Q: What is the starting design, and how does it sit on its target?

A: It is an antibody Fv, paired with a helix-turn-helix conjugative transposon-like domain-containing protein from Brevibacillus, possibly just one domain of it.

Target: MKLLPLVTRAQGNDDNALIEIFKMFEPKIQKSLRVIKRHDMKEDYKQEVYLRIIKAVRKYDLENVPDFIQYITSKK

Starting design: VH: EVQLVESGGGLVQPGGSLKLSCAASGFTFSNGWIHWVRQASGKGLEWVGRIKPKADNYATAYAASMRGRLTISRDDSKNTAFLQMNSLKSDDTAMYYCVIGVPVFAQQWGQGTLVTVSS VL: DIVMTQSPLSLSVTPGEPASISCRSSQSLLASFGFNLLEWYLQKPGQSPQPLIYLNSLRFSGVPDRFSGSGSGTDFTLKIIRVEAEDAGTYYCMQKYQDPNTFGQGTRLEIK

Predicted structure:
Amino acid sequence: MKLLPLVTRAQGNDDNALIEIFKMFEPKIQKSLRVIKRHDMKEDYKQEVYLRIIKAVRKYDLENVPDFIQYITSKK
Amino acid sequence: EVQLVESGGGLVQPGGSLKLSCAASGFTFSNGWIHWVRQASGKGLEWVGRIKPKADNYATAYAASMRGRLTISRDDSKNTAFLQMNSLKSDDTAMYYCVIGVPVFAQQWGQGTLVTVSS
Amino acid sequence: DIVMTQSPLSLSVTPGEPASISCRSSQSLLASFGFNLLEWYLQKPGQSPQPLIYLNSLRFSGVPDRFSGSGSGTDFTLKIIRVEAEDAGTYYCMQKYQDPNTFGQGTRLEIK
Repeated sequence: MKLLPLVTRAQGNDDNALIEIFKMFEPKIQKSLRVIKRHDMKEDYKQEVYLRIIKAVRKYDLENVPDFIQYITSKK
Repeated sequence: EVQLVESGGGLVQPGGSLKLSCAASGFTFSNGWIHWVRQASGKGLEWVGRIKPKADNYATAYAASMRGRLTISRDDSKNTAFLQMNSLKSDDTAMYYCVIGVPVFAQQWGQGTLVTVSS
Repeated sequence: DIVMTQSPLSLSVTPGEPASISCRSSQSLLASFGFNLLEWYLQKPGQSPQPLIYLNSLRFSGVPDRFSGSGSGTDFTLKIIRVEAEDAGTYYCMQKYQDPNTFGQGTRLEIK
């Protein structure tokens, strides 16, 4: 699944496209979760990451598509 | 600035037809899902139908109460969506809203256009 | 069709006090990764509806943080921590899980 078409659809209020973007980040999320011991803190971390992805999708300028992956992976 | 303007409402006789328009400006219309929602006076909201963007082949869906009597279409070059209504009944009398997704996960609702179906 | 049932249908709240509105669906709205495909709207008297919450838990742009959504599966709650006079109106939940999308019957919030 290519990221750009998903970002475009998510910007158009397509919830399923947004959820697919969340799925693409799942491996990175699971890797980060290994260092968190408490189960309640794992859920808080996941929610924070999802909100960061949403903010990135909201703010991403479609005319600057090559930078989206860089923006997300820069860890804000 | 994002703006939505519905038009085409008015008084029509039972059995008649009416075409509503929804014109948008201030964002990239062609990526958005476009919904129509109606509300009879003193009643709740009722979803009427929607049309997906070009990337999804303009796929449409309609509420059961309206199926077979409606066609939703869009002209992305004009930032305009349409709701064609046929075989109108008195219980189709309502305020009709268009709803469009915008780039920052805001939904924009128009102010509505009134359709009155009466003899 | 998924039936959306709201309760209460009306409530009256003193300014500054909390309010809760319940929405129940006839089948699960749970999507992947724990998200529910449910939205909340406010319609103030004489106005178009305005969006509040999407994916049951995330606020639309410009919505004050005193609004929050919770619940999962078939049971959902919209909470207002401290009700203000401008919050008066009718609240609707709507599912986006499947076509046709469907609304709850509405909950009228009055300010005492």

Residues are numbered sequentially along each chain. All structures and binding effects here are computed, not measured. The starting design has no reliably predicted position on the target. It is the first template, the best design to date, on which each candidate is built.

Q: Does changing heavy-chain phenylalanine 105 to tryptophan, light-chain tyrosine 54 to leucine and light-chain leucine 58 to arginine improve binding?

A: No, predicted binding is worse. These edits span CDR-H3, the framework and CDR-L2, but the placement stays uncertain, so contacts cannot explain the drop.

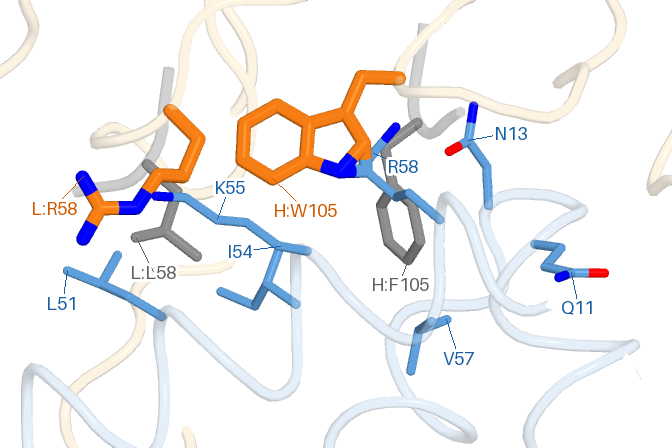
Heavy-chain phenylalanine 105 to tryptophan and light-chain leucine 58 to arginine near target Ile54 and Arg58, with old side chains gray, new ones orange and target residues blue. Only one of the repeated predictions is pictured each time, with dashes for its possible hydrogen bonds; the discussion ignores those that don't recur across predictions.

Q: Should light-chain serine 32 to aspartate with light-chain leucine 58 to lysine bind worse than the template?

A: Yes, it is predicted to. Charges enter CDR-L1 and CDR-L2, but the antibody still finds no settled position, and neither edit can be singled out.

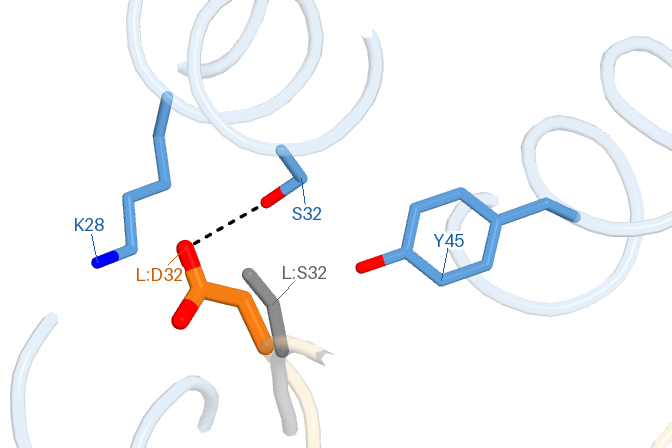
Light-chain serine 32 to aspartate, with the old binder overlaid on the new pose, near target Lys28 and Tyr45.

Q: Can I order heavy-chain glycine 101 to tyrosine, heavy-chain glutamine 107 to leucine and light-chain serine 32 to glutamine without losing binding?

A: Yes, predicted binding holds steady. In CDR-H3, Tyr101 lies against target Gln11, Gly12, Asn13 and Arg58, hydrogen bonding to Arg58. Leu107 grazes target Asn13, and light-chain Gln32 brushes target Ile19 and Lys23. These contacts bring no advantage, so the template stays.

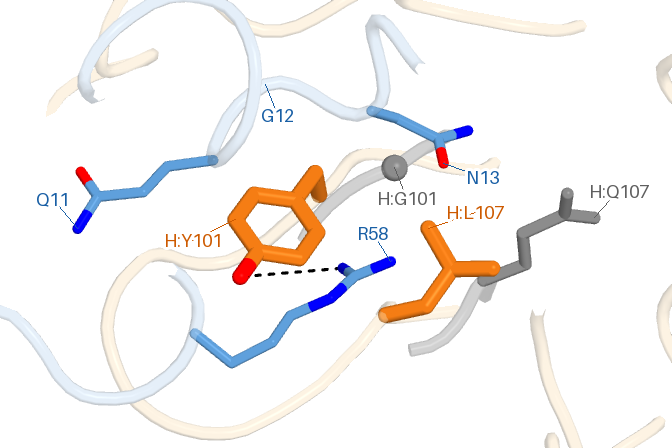
Heavy-chain glycine 101 to tyrosine and glutamine 107 to leucine, with target Gln11, Gly12, Asn13 and Arg58.

Q: Do the light-chain edits phenylalanine 33 to tryptophan, leucine 55 to aspartate and arginine 59 to glutamate improve binding?

A: No, modelled binding weakens. CDR-L1 gains a larger ring and CDR-L2 becomes more negative, but without a dependable pose the cause is unclear.

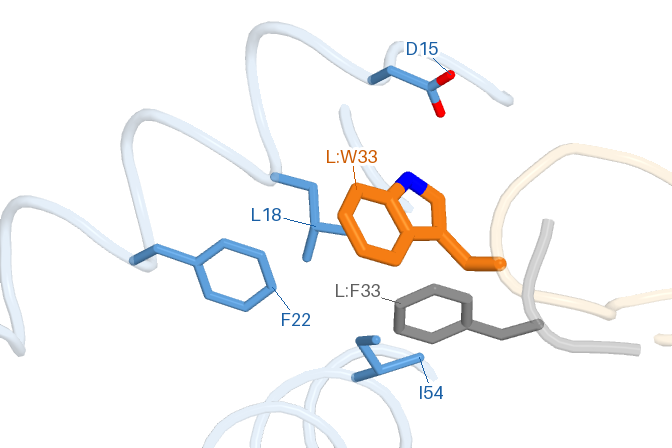
Light-chain phenylalanine 33 to tryptophan, with the old binder overlaid on the new pose, near target Leu18, Phe22 and Ile54.

Q: Should heavy-chain aspartate 56 to leucine with light-chain leucine 55 to methionine bind worse than the template?

A: No, about the same is expected. The flexible Met55 in CDR-L2 rests on target Asp15, Leu18 and Ile19, while Leu56 in CDR-H2 only skims target Asp14. Neither is kept.

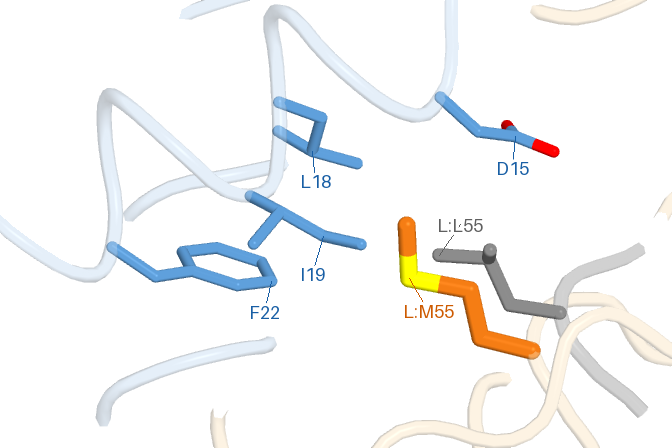
Light-chain leucine 55 to methionine, with target Asp15, Leu18, Ile19 and Phe22.

Q: Can I order light-chain leucine 37 to phenylalanine without losing binding?

A: Yes, binding is predicted to hold. The CDR-L1 ring lies against target Asp15, Asn16 and Ile19, but that alone does not displace the template.

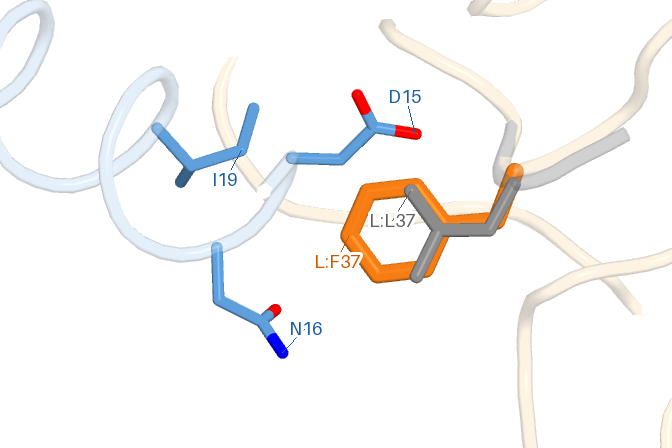
Light-chain leucine 37 to phenylalanine, with target Asp15, Asn16 and Ile19.

Q: Does heavy-chain asparagine 31 to leucine improve binding?

A: No, the prediction is roughly neutral. Making this CDR-H1 position hydrophobic leaves the placement unresolved.

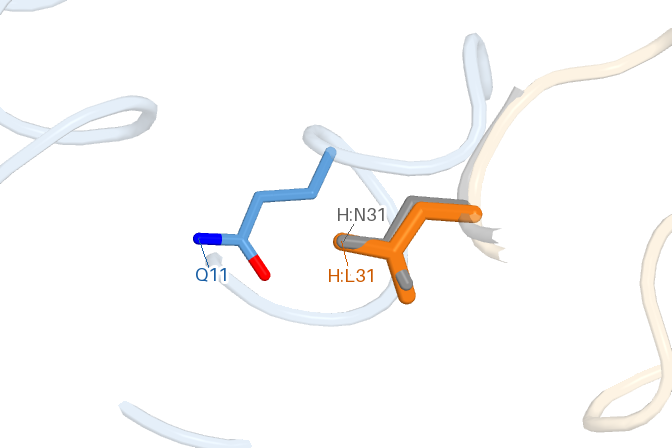
Heavy-chain asparagine 31 to leucine, with the old binder overlaid on the new pose, near target Gln11.

Q: Should light-chain leucine 58 to isoleucine bind worse than the template?

A: No, it is modelled as about equal. The edit only moves a branch in a CDR-L2 side chain, and no trustworthy contacts emerge.

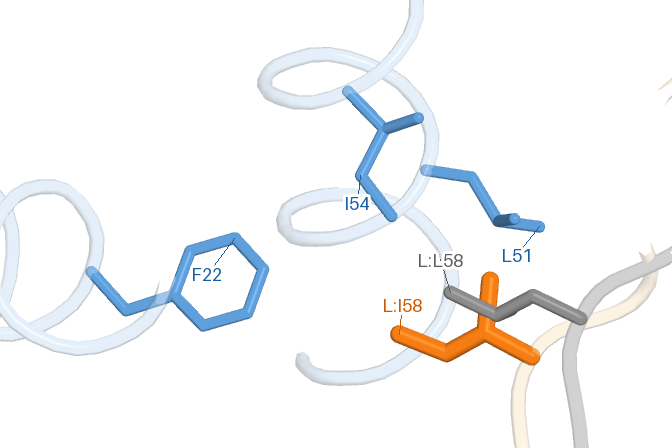
Light-chain leucine 58 to isoleucine, near target Phe22, Leu51 and Ile54.

Q: Can I order heavy-chain aspartate 56 to glutamine with light-chain glutamate 39 to serine without losing binding?

A: Yes, predicted binding stays level. Removing negative charges from CDR-H2 and CDR-L1 does not settle the pose, and the starting design remains the template.

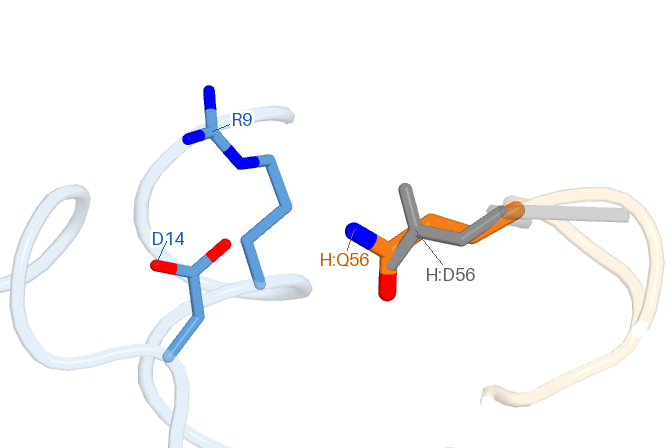
Heavy-chain aspartate 56 to glutamine, with the old binder overlaid on the new pose, near target Arg9 and Asp14.

Q: Does heavy-chain proline 103 to asparagine improve binding?

A: Yes, predicted binding improves, and this becomes the template. CDR-H3 now has a defined place. The backbone of Asn103 hydrogen bonds to the backbone of target Gln11 and to target Asn13. Asn103 also leans on target Arg58 and bonds to its backbone. Proline has neither a backbone NH nor a polar side chain, so asparagine probably suits these polar partners better.

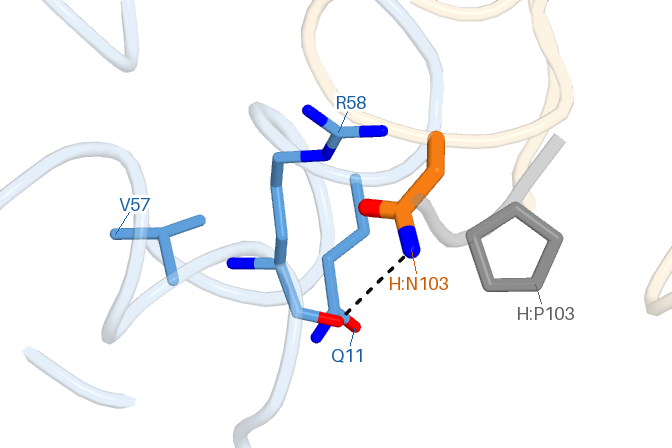
Heavy-chain proline 103 to asparagine, with target Gln11, Val57 and Arg58.

Q: Should heavy-chain valine 104 to threonine bind worse than the template?

A: Yes, it is expected to be worse. Val104 in CDR-H3 nestles against target Ala10, Ile54, Val57 and Arg58, with a backbone hydrogen bond to Arg58. Thr104 touches only target Leu18, and neighbouring Asn103 loses all its hydrogen bonds to the target, although light-chain Leu55 reaches target Asp15. A hydroxyl seems to fit this largely hydrophobic spot poorly, unseating the loop.

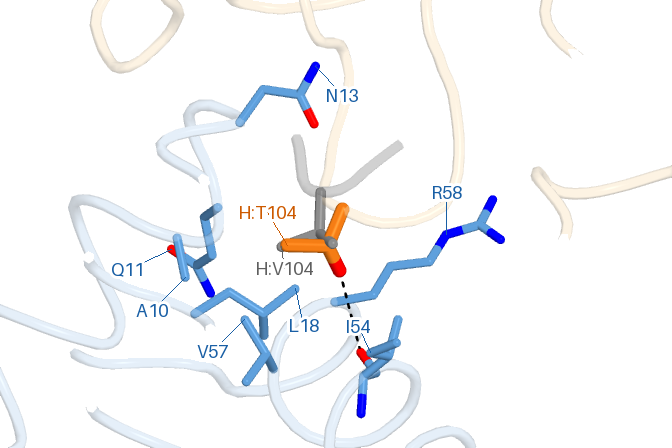
Heavy-chain valine 104 to threonine, with target Ala10, Leu18, Ile54, Val57 and Arg58.

Q: Can I order the heavy-chain pair tryptophan 33 to leucine and phenylalanine 105 to asparagine without losing binding?

A: Yes, predicted binding improves greatly, making this the template. Leu33 in CDR-H1 keeps tryptophan's backbone bond with target Gly12 and its contact with target Asp14. Asn105 gives up phenylalanine's packing on target Leu18 and Ile54 and just brushes target Arg58.

Elsewhere, heavy-chain Ala55 and Asp56 reach target Arg9, the backbone bond to target Asn13 passes from heavy-chain Asn103 to Val104, and light-chain Lys96 loses its salt bridge with target Asp15. Shedding two bulky rings may let the loops seat better, though the edits' shares cannot be separated.

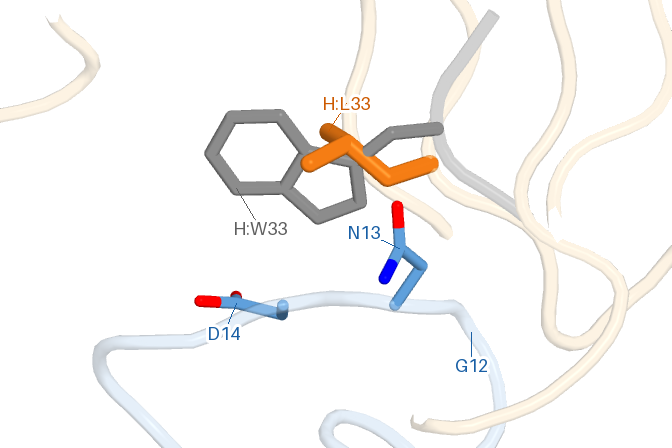
Heavy-chain tryptophan 33 to leucine, with target Gly12, Asn13 and Asp14.

Q: Does light-chain glutamine 98 to glutamate improve binding?

A: No, it is computed to be about neutral. Neither side chain at this CDR-L3 position makes lasting contact with the target, and the edit is not kept.

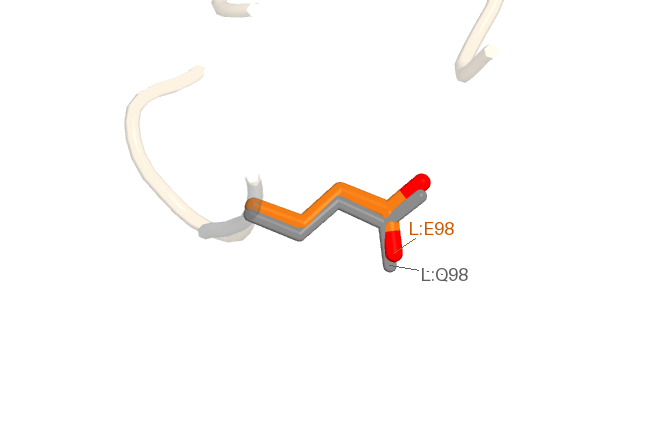
Light-chain glutamine 98 to glutamate, with no target residue close enough to draw.

Q: Should heavy-chain glycine 32 to glutamine bind worse than the template?

A: Yes, the prediction is worse. Gln32 presses on target Gly12, which glycine only grazes. Heavy-chain Leu33 loses its backbone bond with Gly12, and heavy-chain Ala55 leaves target Arg9. In the light chain, Phe35 replaces Leu37 against target Ile19, and Lys96 regains its salt bridge. The added side chain may crowd CDR-H1 where the two backbones need to meet.

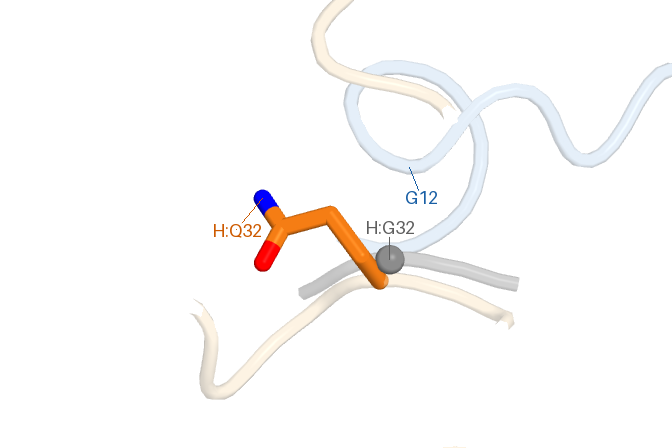
Heavy-chain glycine 32 to glutamine, with target Gly12.

Q: Can I order heavy-chain asparagine 103 to proline without losing binding?

A: No, predicted binding falls sharply. Proline only skims target Gln11 and Arg58, losing the hydrogen bonds to both, and heavy-chain Val104 loses its bond to target Asn13. New packing by heavy-chain Asn105 and light-chain Ala31 and Phe35 does not compensate. This reversal supports Asn103 as an anchor for CDR-H3.

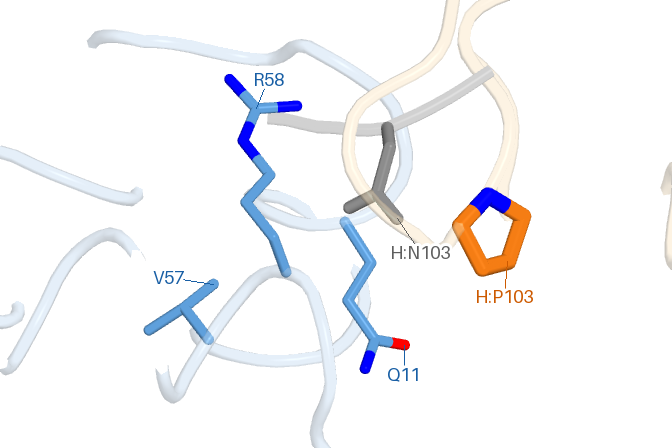
Heavy-chain asparagine 103 to proline, with target Gln11, Val57 and Arg58.

Q: Does combining heavy-chain asparagine 31 to tyrosine, heavy-chain aspartate 56 to arginine and light-chain leucine 37 to phenylalanine improve binding?

A: Yes, modelled binding improves, and all three are kept. Tyr31 rests on target Thr8, as asparagine does. Asp56 forms a salt bridge with target Arg9 but sits near the like-charged target Asp14. Arg56 reverses that, pairing with Asp14 while lying against the like-charged Arg9. Phe37 keeps contact with target Asp15 and trades Ile19 for Asn16.

Heavy-chain Val104 adds a backbone bond with target Ala10, light-chain Phe35 and Leu58 reach target Ile19 and Ile54 respectively, and heavy-chain Ala55 leaves Arg9. No single edit can take the credit, and Phe37 alone is neutral on the starting design.

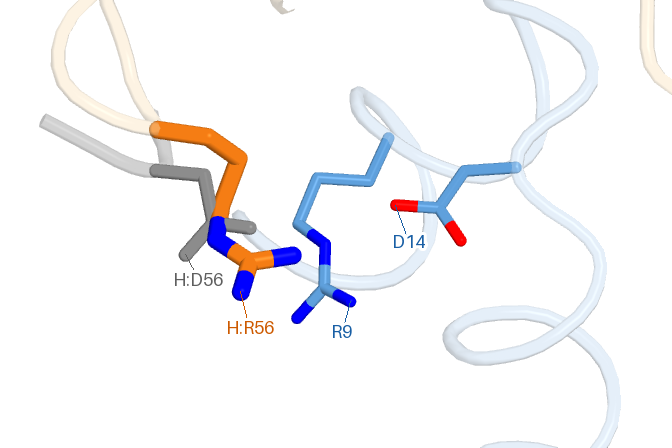
Heavy-chain aspartate 56 to arginine, with target Arg9 and Asp14.

Q: Which design comes out best?

A: That candidate, with heavy-chain Tyr31, Leu33, Arg56, Asn103 and Asn105 and light-chain Phe37. It is predicted to bind far better than the start, with moderate confidence in its interface.

Final design: VH: EVQLVESGGGLVQPGGSLKLSCAASGFTFSYGLIHWVRQASGKGLEWVGRIKPKARNYATAYAASMRGRLTISRDDSKNTAFLQMNSLKSDDTAMYYCVIGVNVNAQQWGQGTLVTVSS VL: DIVMTQSPLSLSVTPGEPASISCRSSQSLLASFGFNFLEWYLQKPGQSPQPLIYLNSLRFSGVPDRFSGSGSGTDFTLKIIRVEAEDAGTYYCMQKYQDPNTFGQGTRLEIK

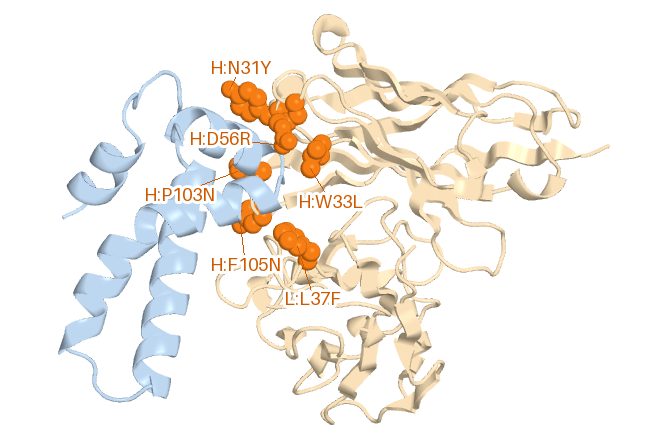
The final complex, target pale blue and binder pale orange, with side chains that differ from the start as orange spheres.

Q: What does this target want from a binder?

A: The predictions favor hydrogen bonds along target Ala10 to Asn13, supplied by the backbones of heavy-chain Leu33, Asn103 and Val104 and by heavy-chain Gln107. Heavy-chain 103 does well as a polar asparagine that also bonds to target Arg58, and 104 as a hydrophobic valine among target Ala10, Leu18, Ile54, Val57 and Arg58.

Light-chain Phe33 and Phe35 cover target Ile19, Phe22 and Tyr50, a patch that appears suited to aromatic rings. Smaller side chains at heavy-chain 33 and 105 are favored as a pair, and arginine at heavy-chain 56, facing target Asp14, as part of a combination.

In the heavy chain, the predictions argue against proline at 103, threonine at 104 and glutamine in place of Gly32. Each disrupts backbone hydrogen bonds to the target, and extra packing elsewhere does not make up for it.